Engineer: Which surface does this 84-residue minibinder cover on its target, a HIT domain-containing protein from Lactobacillaceae?

Target: MTTSKQTNCPFCDKPANEILLSNYLAVAFNDIHPMAPGHMLIVPRRHCQTLFDATPEEQHAMMDLLSQAKQSLDVQLHPRGYQVFSHVGQIAGQRVDHAHIHLVPVA

Starting binder: GLKEEEVTILIEIYDKNGKLVKTKTLKRKSKVYEEPPEPGYIRQFPAEVKGKLYTVTIKIDLMSPELDKIAKEIEKNIEKIILQ

Predicted structure:
């Protein structure tokens, strides 16, 4: 019910062996065009177009994975900080029509 | 809905260089969702034991509202698992 996927979506089609973290409603994996080492994406399992189309439960699941990813990157990379953002809409820079949050370590 | 099932918990322990140095499988009863998502549950955390740093990955092939609790209990006992 809550895990609808769309064919030809690169995030829906992400191979299971590339998923680094997952919980009930969200998954996390590396950005294939990273802005910096360790650049991760956190996305809902269900295909929805923007962060604002995610349900409150999906947003919560995404935030849980975001926190978990940050903890892991802290140990792996010891960054001085992070950028955390979502592009909503093509004009704002969204290039994949599947909601996602960027987590970008800053050395 | 939820049903009672036995979940299999795979624990993978990697050293600081990313080499898999130990695996362990545990089984726990849990109330799980009838249509589990793919992939199931994957959690990762660091652990330091006797001055050595490890990365621990917990993988569970089913999904349950109890999995975060189960994973945190494993995290609290991870030193014993690494030292076995």
């Amino acid at each position: 019910m809550t895990t609808s996927k769309q064919t030809n979506c690169p995030f829906c089609d992400k191979p299971a062996n590339e998923i680094l973290l997952s919980n009930y409603l969200a998954v996390a994996f590396n950005d294939i065009h990273p802005m910096a080492p360790g650049h991760m994406l956190i996305v809902p399992r269900r295909h929805c177009q923007t962060l604002f189309d995610a349900t409150p439960e999906e947003q919560h699941a995404m935030m849980d994975l975001l926190s978990q990813a940050k903890q892991s990157l802290d140990v792996q990379l010891h960054p001085r900080g992070y950028q955390v953002f979502s592009h909503v809409g093509q004009i704002a820079g969204q290039r994949v029509d599947h909601a996602h949050i960027h987590l970008v370590p800053v050395a | 809905g939820l049903k009672e099932e036995e979940v299999t918990i795979l624990i993978e322990i990697y050293d600081k260089n990313g080499k898999l140095v130990k695996t362990k499988t545990l089984k726990r009863k849990s109330k799980v969702y009838e249509e589990p998502p793919e992939p199931g549950y994957i959690r990762q955390f660091p652990a330091e034991v006797k001055g050595k740093l490890y990365t621990v990955t917990i993988k569970i092939d089913l999904m349950s509202p109890e999995l975060d609790k189960i994973a945190k209990e494993i995290e609290k006992n991870i030193e014993k698992i690494i030292l076995q």

Analyst: It covers the target's strand around L21 and S22, loop residues I19, Y24 and R45, and a helix face bearing Q68, S72 and V75. The binder's third strand pairs with the target strand through a backbone hydrogen bond from its I42. All structures and binding outcomes here are computed, not measured.

Engineer: In the first round, does the binder attach better after Y33D?

Analyst: Yes, it is predicted to attach better, and this becomes the running best. In the binder's second strand, tyrosine rests against target Y24. The smaller aspartate instead touches target M1 and hydrogen-bonds to its backbone. Binder P39, Y41 and P65 also gain contacts with target A16, N23 and Y24 respectively, so the benefit may come from a broader resettling.

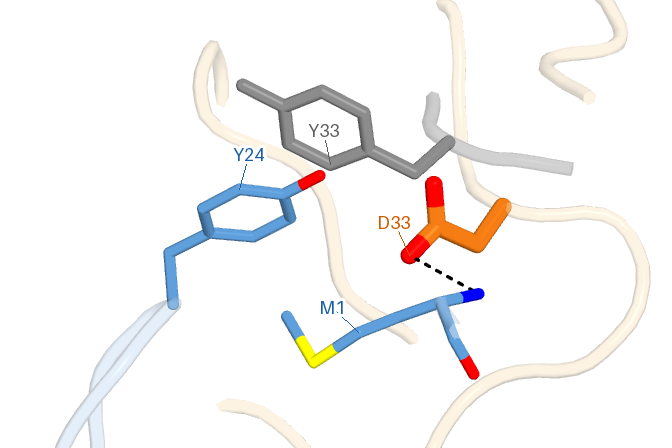
Y33D near target M1 and Y24, with the old side chain gray, the new one orange and target residues blue. The close-ups each come from a single predicted structure, whose polar contacts are dashed; the text follows the consensus of the predictions, so the two can differ.

Engineer: How does K16E affect the thermodynamic favourability of binding?

Analyst: Predicted favourability goes down, so the mutation is dropped. It reverses a charge in a binder loop, but neither residue touches the target steadily, and the contacts don't explain the loss.

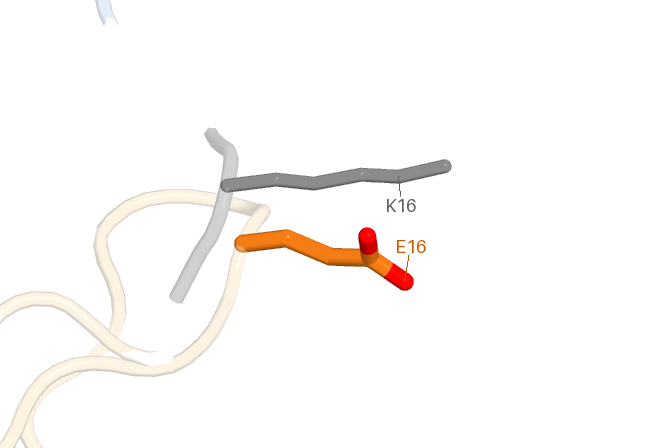
K16E, with no target residue close enough to draw.

Engineer: Would you expect P39R, I42L and R43N to destabilise the complex?

Analyst: Yes, it is likely destabilised greatly, and the running best stands. Beforehand, the binder's loop residue P39 lies against target A16 and I19, while its strand residues I42 and R43 meet target L21 and Q68. The variant cannot be placed reliably, so its contacts are unknown and no single mutation takes the blame.

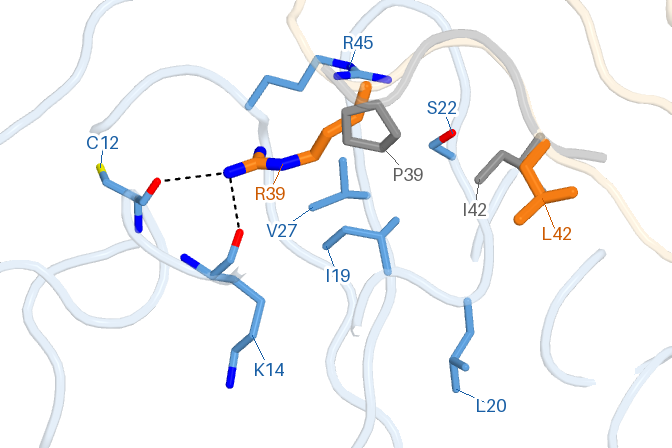
P39R and I42L, with target residues including I19, S22 and R45.

Engineer: Does the binder attach better with E38K and S64K?

Analyst: No, it is predicted to attach far less well, and neither is kept. The original loop residues only graze target R45 and Y24, and the variant has no dependable binding position. Added positive charge near target R45 could be unwelcome, though that is only an inference.

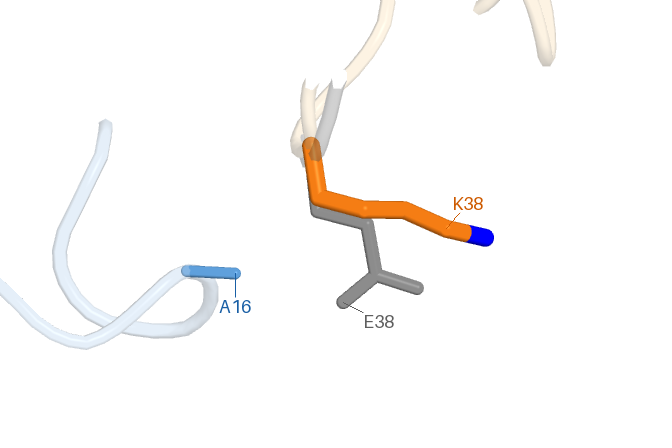
E38K beside target A16.

Engineer: What happens to favourability with I42V and F45L?

Analyst: It falls sharply in the prediction, so both are discarded. In the binder's third strand, I42 touches target L21 and bonds to target S22, while F45 just brushes target Q71. Both replacements are smaller hydrophobic residues, yet no trustworthy arrangement emerges. Side-chain shape may matter here, for the interface or for the binder's own fold.

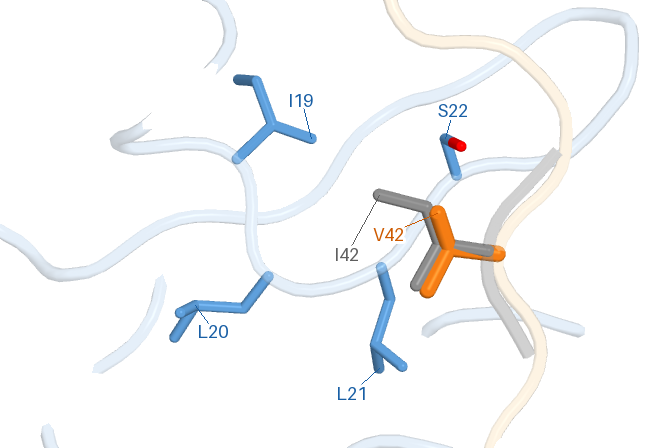
I42V with target I19, L20, L21 and S22.

Engineer: Would P39H with I42D destabilise the complex?

Analyst: Yes, a large destabilisation is predicted, and the running best is unchanged. Binder P39 and I42 normally cover the nonpolar target residues A16, I19 and L21. The new placement is uncertain, but burying a charged aspartate there would plausibly be costly, and histidine lacks proline's rigidity.

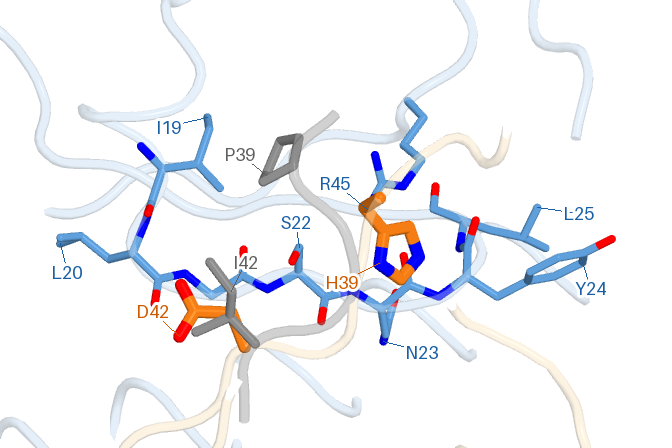
P39H and I42D, laid onto the earlier design's pose, with target residues including I19, L21, S22 and R45.

Engineer: Is attachment better after D33M and Q44R?

Analyst: Yes, modelled attachment improves, and both join the running best. Binder M33 gives up aspartate's hydrogen bond but touches both M1 and Y24 of the target, as suits a flexible nonpolar chain. In the third strand, binder R44 keeps the backbone hydrogen bond to target Q68 and loses glutamine's bond to target S72. Either mutation, or both, could supply the gain.

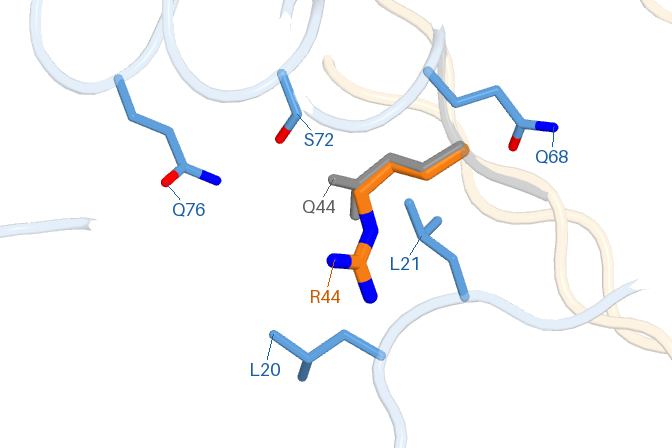
Q44R with target L20, L21, Q68, S72 and Q76.

Engineer: How do E35D, L53V and M63I affect favourability?

Analyst: It is computed to go down, so none carries forward. In the binder's fourth strand, L53 sits against target V75, which the shorter valine scarcely reaches. In the binder's loops, I63 retains methionine's contacts with target N23 and Y24, and position 35 has no steady partner either way. Thinner cover over target V75 is a possible cause.

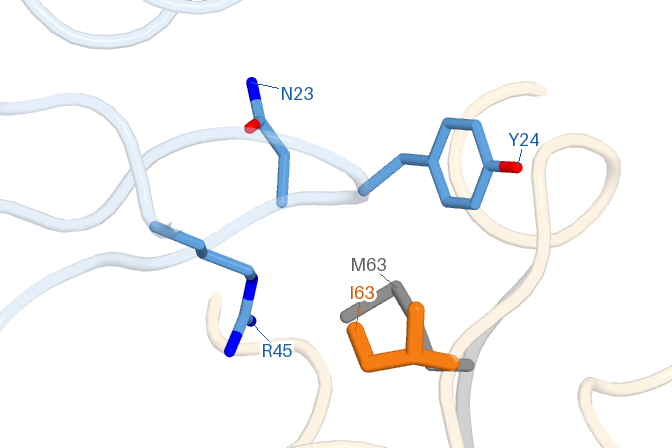
M63I with target N23, Y24 and R45.

Engineer: Do you expect M33V, P39Q and R44M to destabilise the complex?

Analyst: Yes, it is likely destabilised, and the running best stays. Binder V33 loses target M1 and only skims target Y24. Binder Q39 still touches target A16 and I19, but trades a backbone bond to target R45 for a hydrogen bond to the backbone of A16. Binder M44 preserves the backbone bond to target Q68. Lost reach or a looser loop might be responsible.

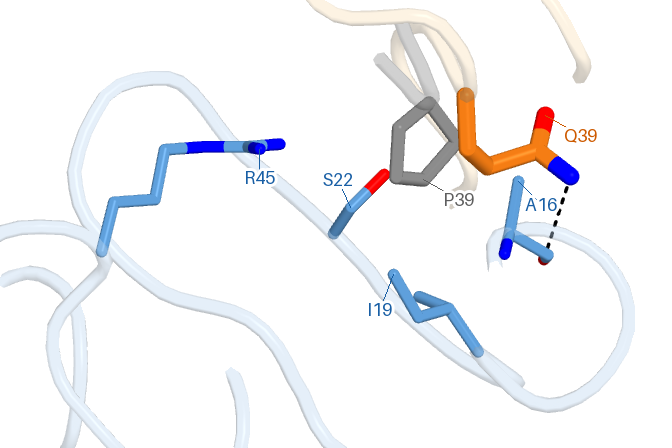
P39Q with target A16, I19, S22 and R45.

Engineer: Does the binder hold on better with Y41L, D61N and M63P?

Analyst: No, its predicted hold is weaker, and the set is dropped. Binder L41 still meets target N23, and position 61 has no lasting contact before or after. Binder P63 keeps target Y24 but loses N23. Elsewhere, binder M33 and L53 lose target Y24 and V75, and new contacts, including those from binder D68 to target N23 and Y24, apparently don't compensate.

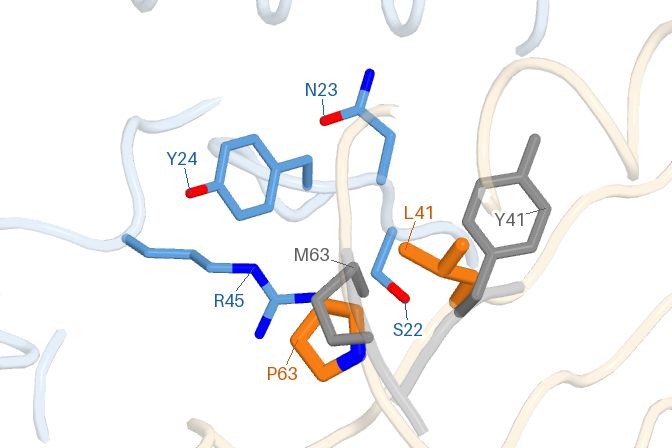
M63P and Y41L with target S22, N23, Y24 and R45.

Engineer: How does favourability respond to P39I, R43M and M63W?

Analyst: It drops steeply in the prediction, leaving the running best in place. The original binder residues reach separate parts of the target: P39 meets A16 and I19, R43 meets Q68, and M63 meets N23 and Y24. Tryptophan may be too bulky, but without a reliable arrangement the cause remains open.

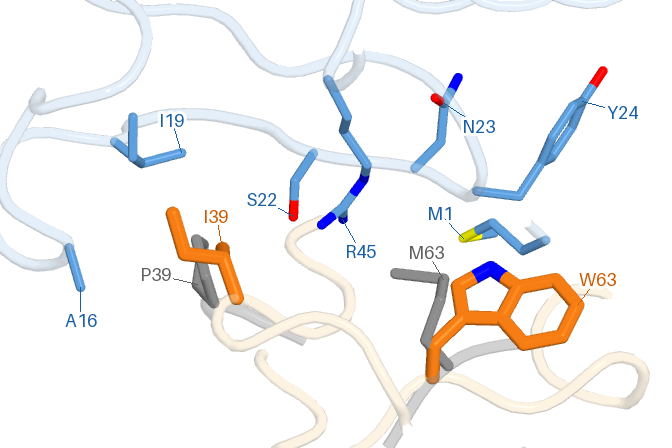
P39I and M63W, with target residues including A16, I19, N23 and Y24.

Engineer: Would P39I paired with M63L destabilise the complex?

Analyst: Yes, that is the prediction, so neither is kept. Binder I39 reproduces proline's contacts, while L63 keeps target Y24 and exchanges target N23 for R45. Binder E38 gains a salt bridge to target K5, but binder P37 and L53 lose target R45 and V75. A new salt bridge does not guarantee a better design.

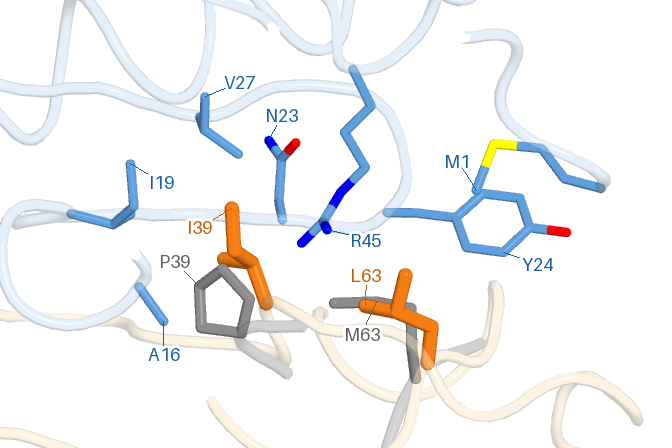
P39I and M63L, with target residues including A16, I19, Y24 and R45.

Engineer: Does it attach better after M63V and P65Y?

Analyst: No, predicted attachment is far weaker, and both are discarded. Binder V63 keeps target Y24 but no longer reaches N23. In the binder's first helix, Y65 touches target Y24 as proline does. Binder K72 gains a salt bridge to target D64, while binder L53 loses target V75. The pair may shift how the binder sits.

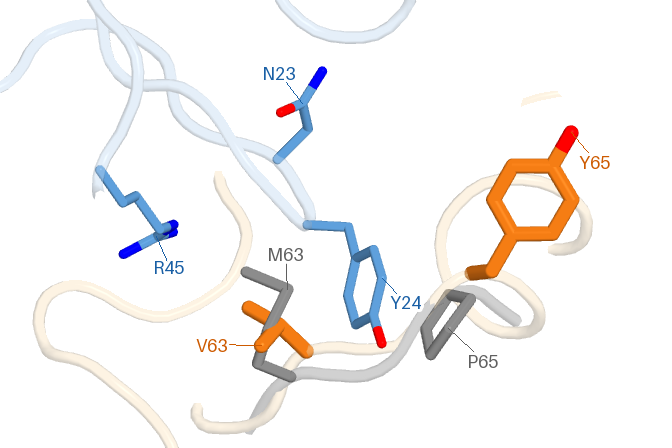
M63V and P65Y with target N23, Y24 and R45.

Engineer: What does M63F alone do to favourability?

Analyst: Computed favourability goes down a long way, so methionine stays. Phenylalanine keeps target N23 and Y24 and adds target R45, but binder P65 loses its contact with Y24. This isolates position 63, and suggests that flexible, unbranched methionine fits where a rigid ring disturbs its neighbours.

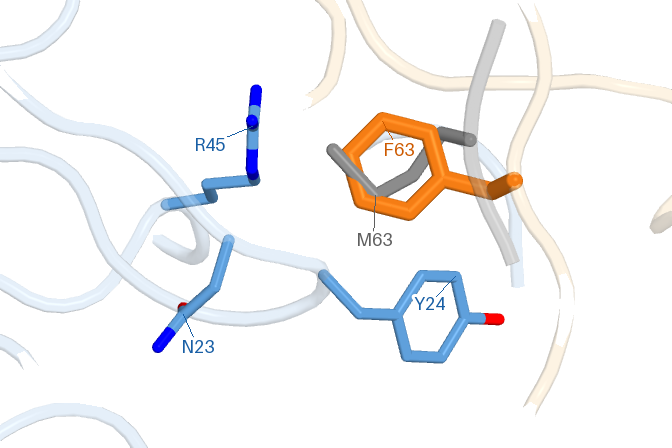
M63F with target N23, Y24 and R45.

Engineer: Would you expect K16E, S30A and D61N to destabilise the complex?

Analyst: No, it is likely stabilised, and this becomes the running best. None of these binder positions, in loops and the second strand, touches the target steadily before or after. Binder I42 swaps a hydrogen bond to target S22 for close packing, retaining their backbone pairing. Binder M33 loses target M1, and binder P39 loses its bond to target R45. These shifts don't clearly explain the gain. K16E alone fares worse on an earlier design, so its companions or the changed background probably matter.

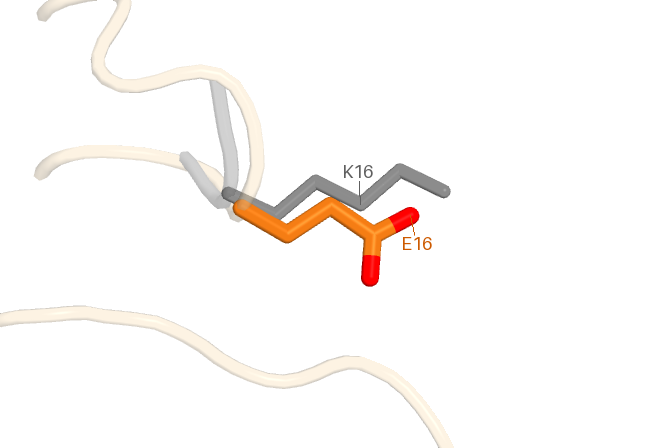
K16E, with no target residue near enough to show.

Engineer: Is attachment better with R44K, P46H and S64A?

Analyst: No, it is predicted to be far weaker, and the running best holds. Binder K44 keeps the backbone bond to target Q68, and A64 grazes target Y24 just as serine does. In the third strand, binder P46 lies against target Q71 and V75, whereas histidine meets S72 and V75. The larger ring may suit this helix face poorly, though its effect isn't isolated.

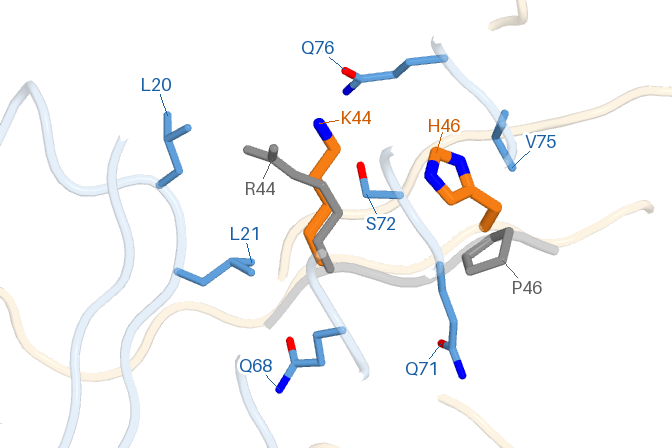
R44K and P46H, with target residues including Q68, Q71, S72 and V75.

Engineer: How is favourability affected by G40Y?

Analyst: It is predicted to go down, so glycine stays. The backbone bond from this binder loop position to target S22 survives. Binder P39 gains contacts with target V27 and R45, while binder I42 trades its packing against S22 for a hydrogen bond. Glycine may allow a backbone turn that tyrosine strains.

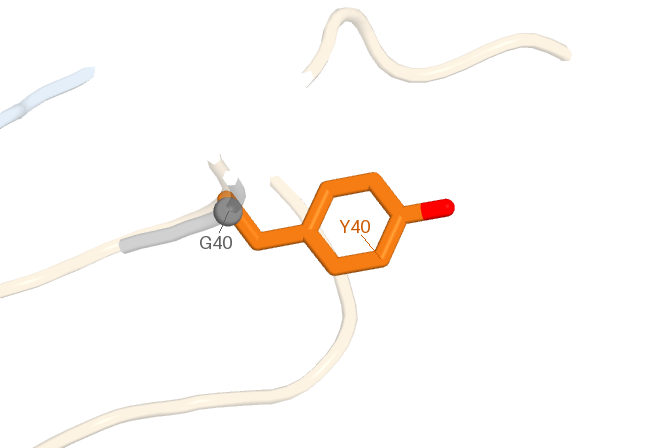
G40Y, with no target residue close enough to draw.

Engineer: Would E38M, I42M and P46F destabilise the complex?

Analyst: Yes, the expected destabilisation is large, and none is kept. Binder position 38 stays marginal to target A16 and R45. Binder M42 retains the backbone pairing, but its packing moves from target L21 and S22 to I19. Binder F46 keeps target V75 and exchanges Q71 for S72, as histidine does. Strand pairing alone seems insufficient when the side chains fit differently.

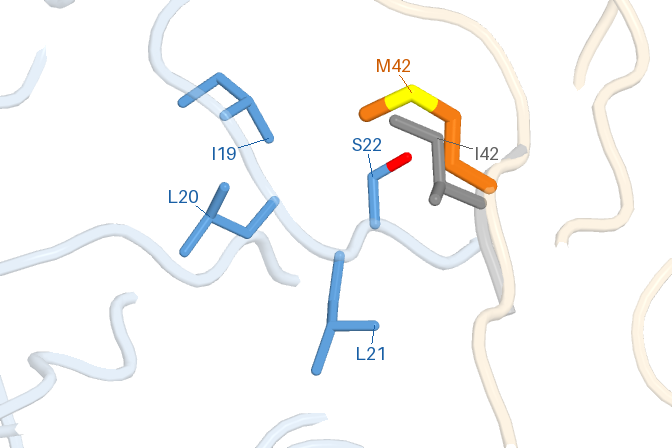
I42M with target I19, L20, L21 and S22.

Engineer: Which design is best overall?

Analyst: The one from round fifteen, carrying K16E, S30A, Y33M, Q44R and D61N relative to the start. It is predicted to bind far better than the starting binder, with a confidently modelled interface.

Final binder: GLKEEEVTILIEIYDENGKLVKTKTLKRKAKVMEEPPEPGYIRRFPAEVKGKLYTVTIKINLMSPELDKIAKEIEKNIEKIILQ

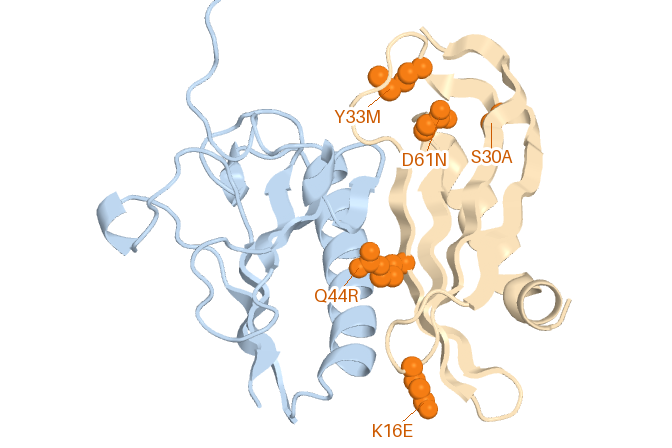
The final complex, with the target pale blue, the binder pale orange and side chains that differ from the start as orange spheres.

Engineer: So what does this target want from a binder?

Analyst: The predictions favour a strand paired with target S22, with binder I42 against target L21, glycine at binder position 40, and a compact P39 over target A16 and I19. Around target N23 and Y24, they favour the binder's flexible M63, accompanied by M33, Y41 and P65. Along the helix, binder R43 and R44 meet target Q68, while nonpolar P46 and L53 cover target V75.

The clearest things to avoid, each shown by a single mutation, are phenylalanine at binder position 63 and tyrosine at 40. Every replacement of binder P39, I42, R43 or P46 also fares worse, though always alongside other mutations. Overall, the predictions favour keeping this close fit over gaining salt bridges or hydrogen bonds at its expense.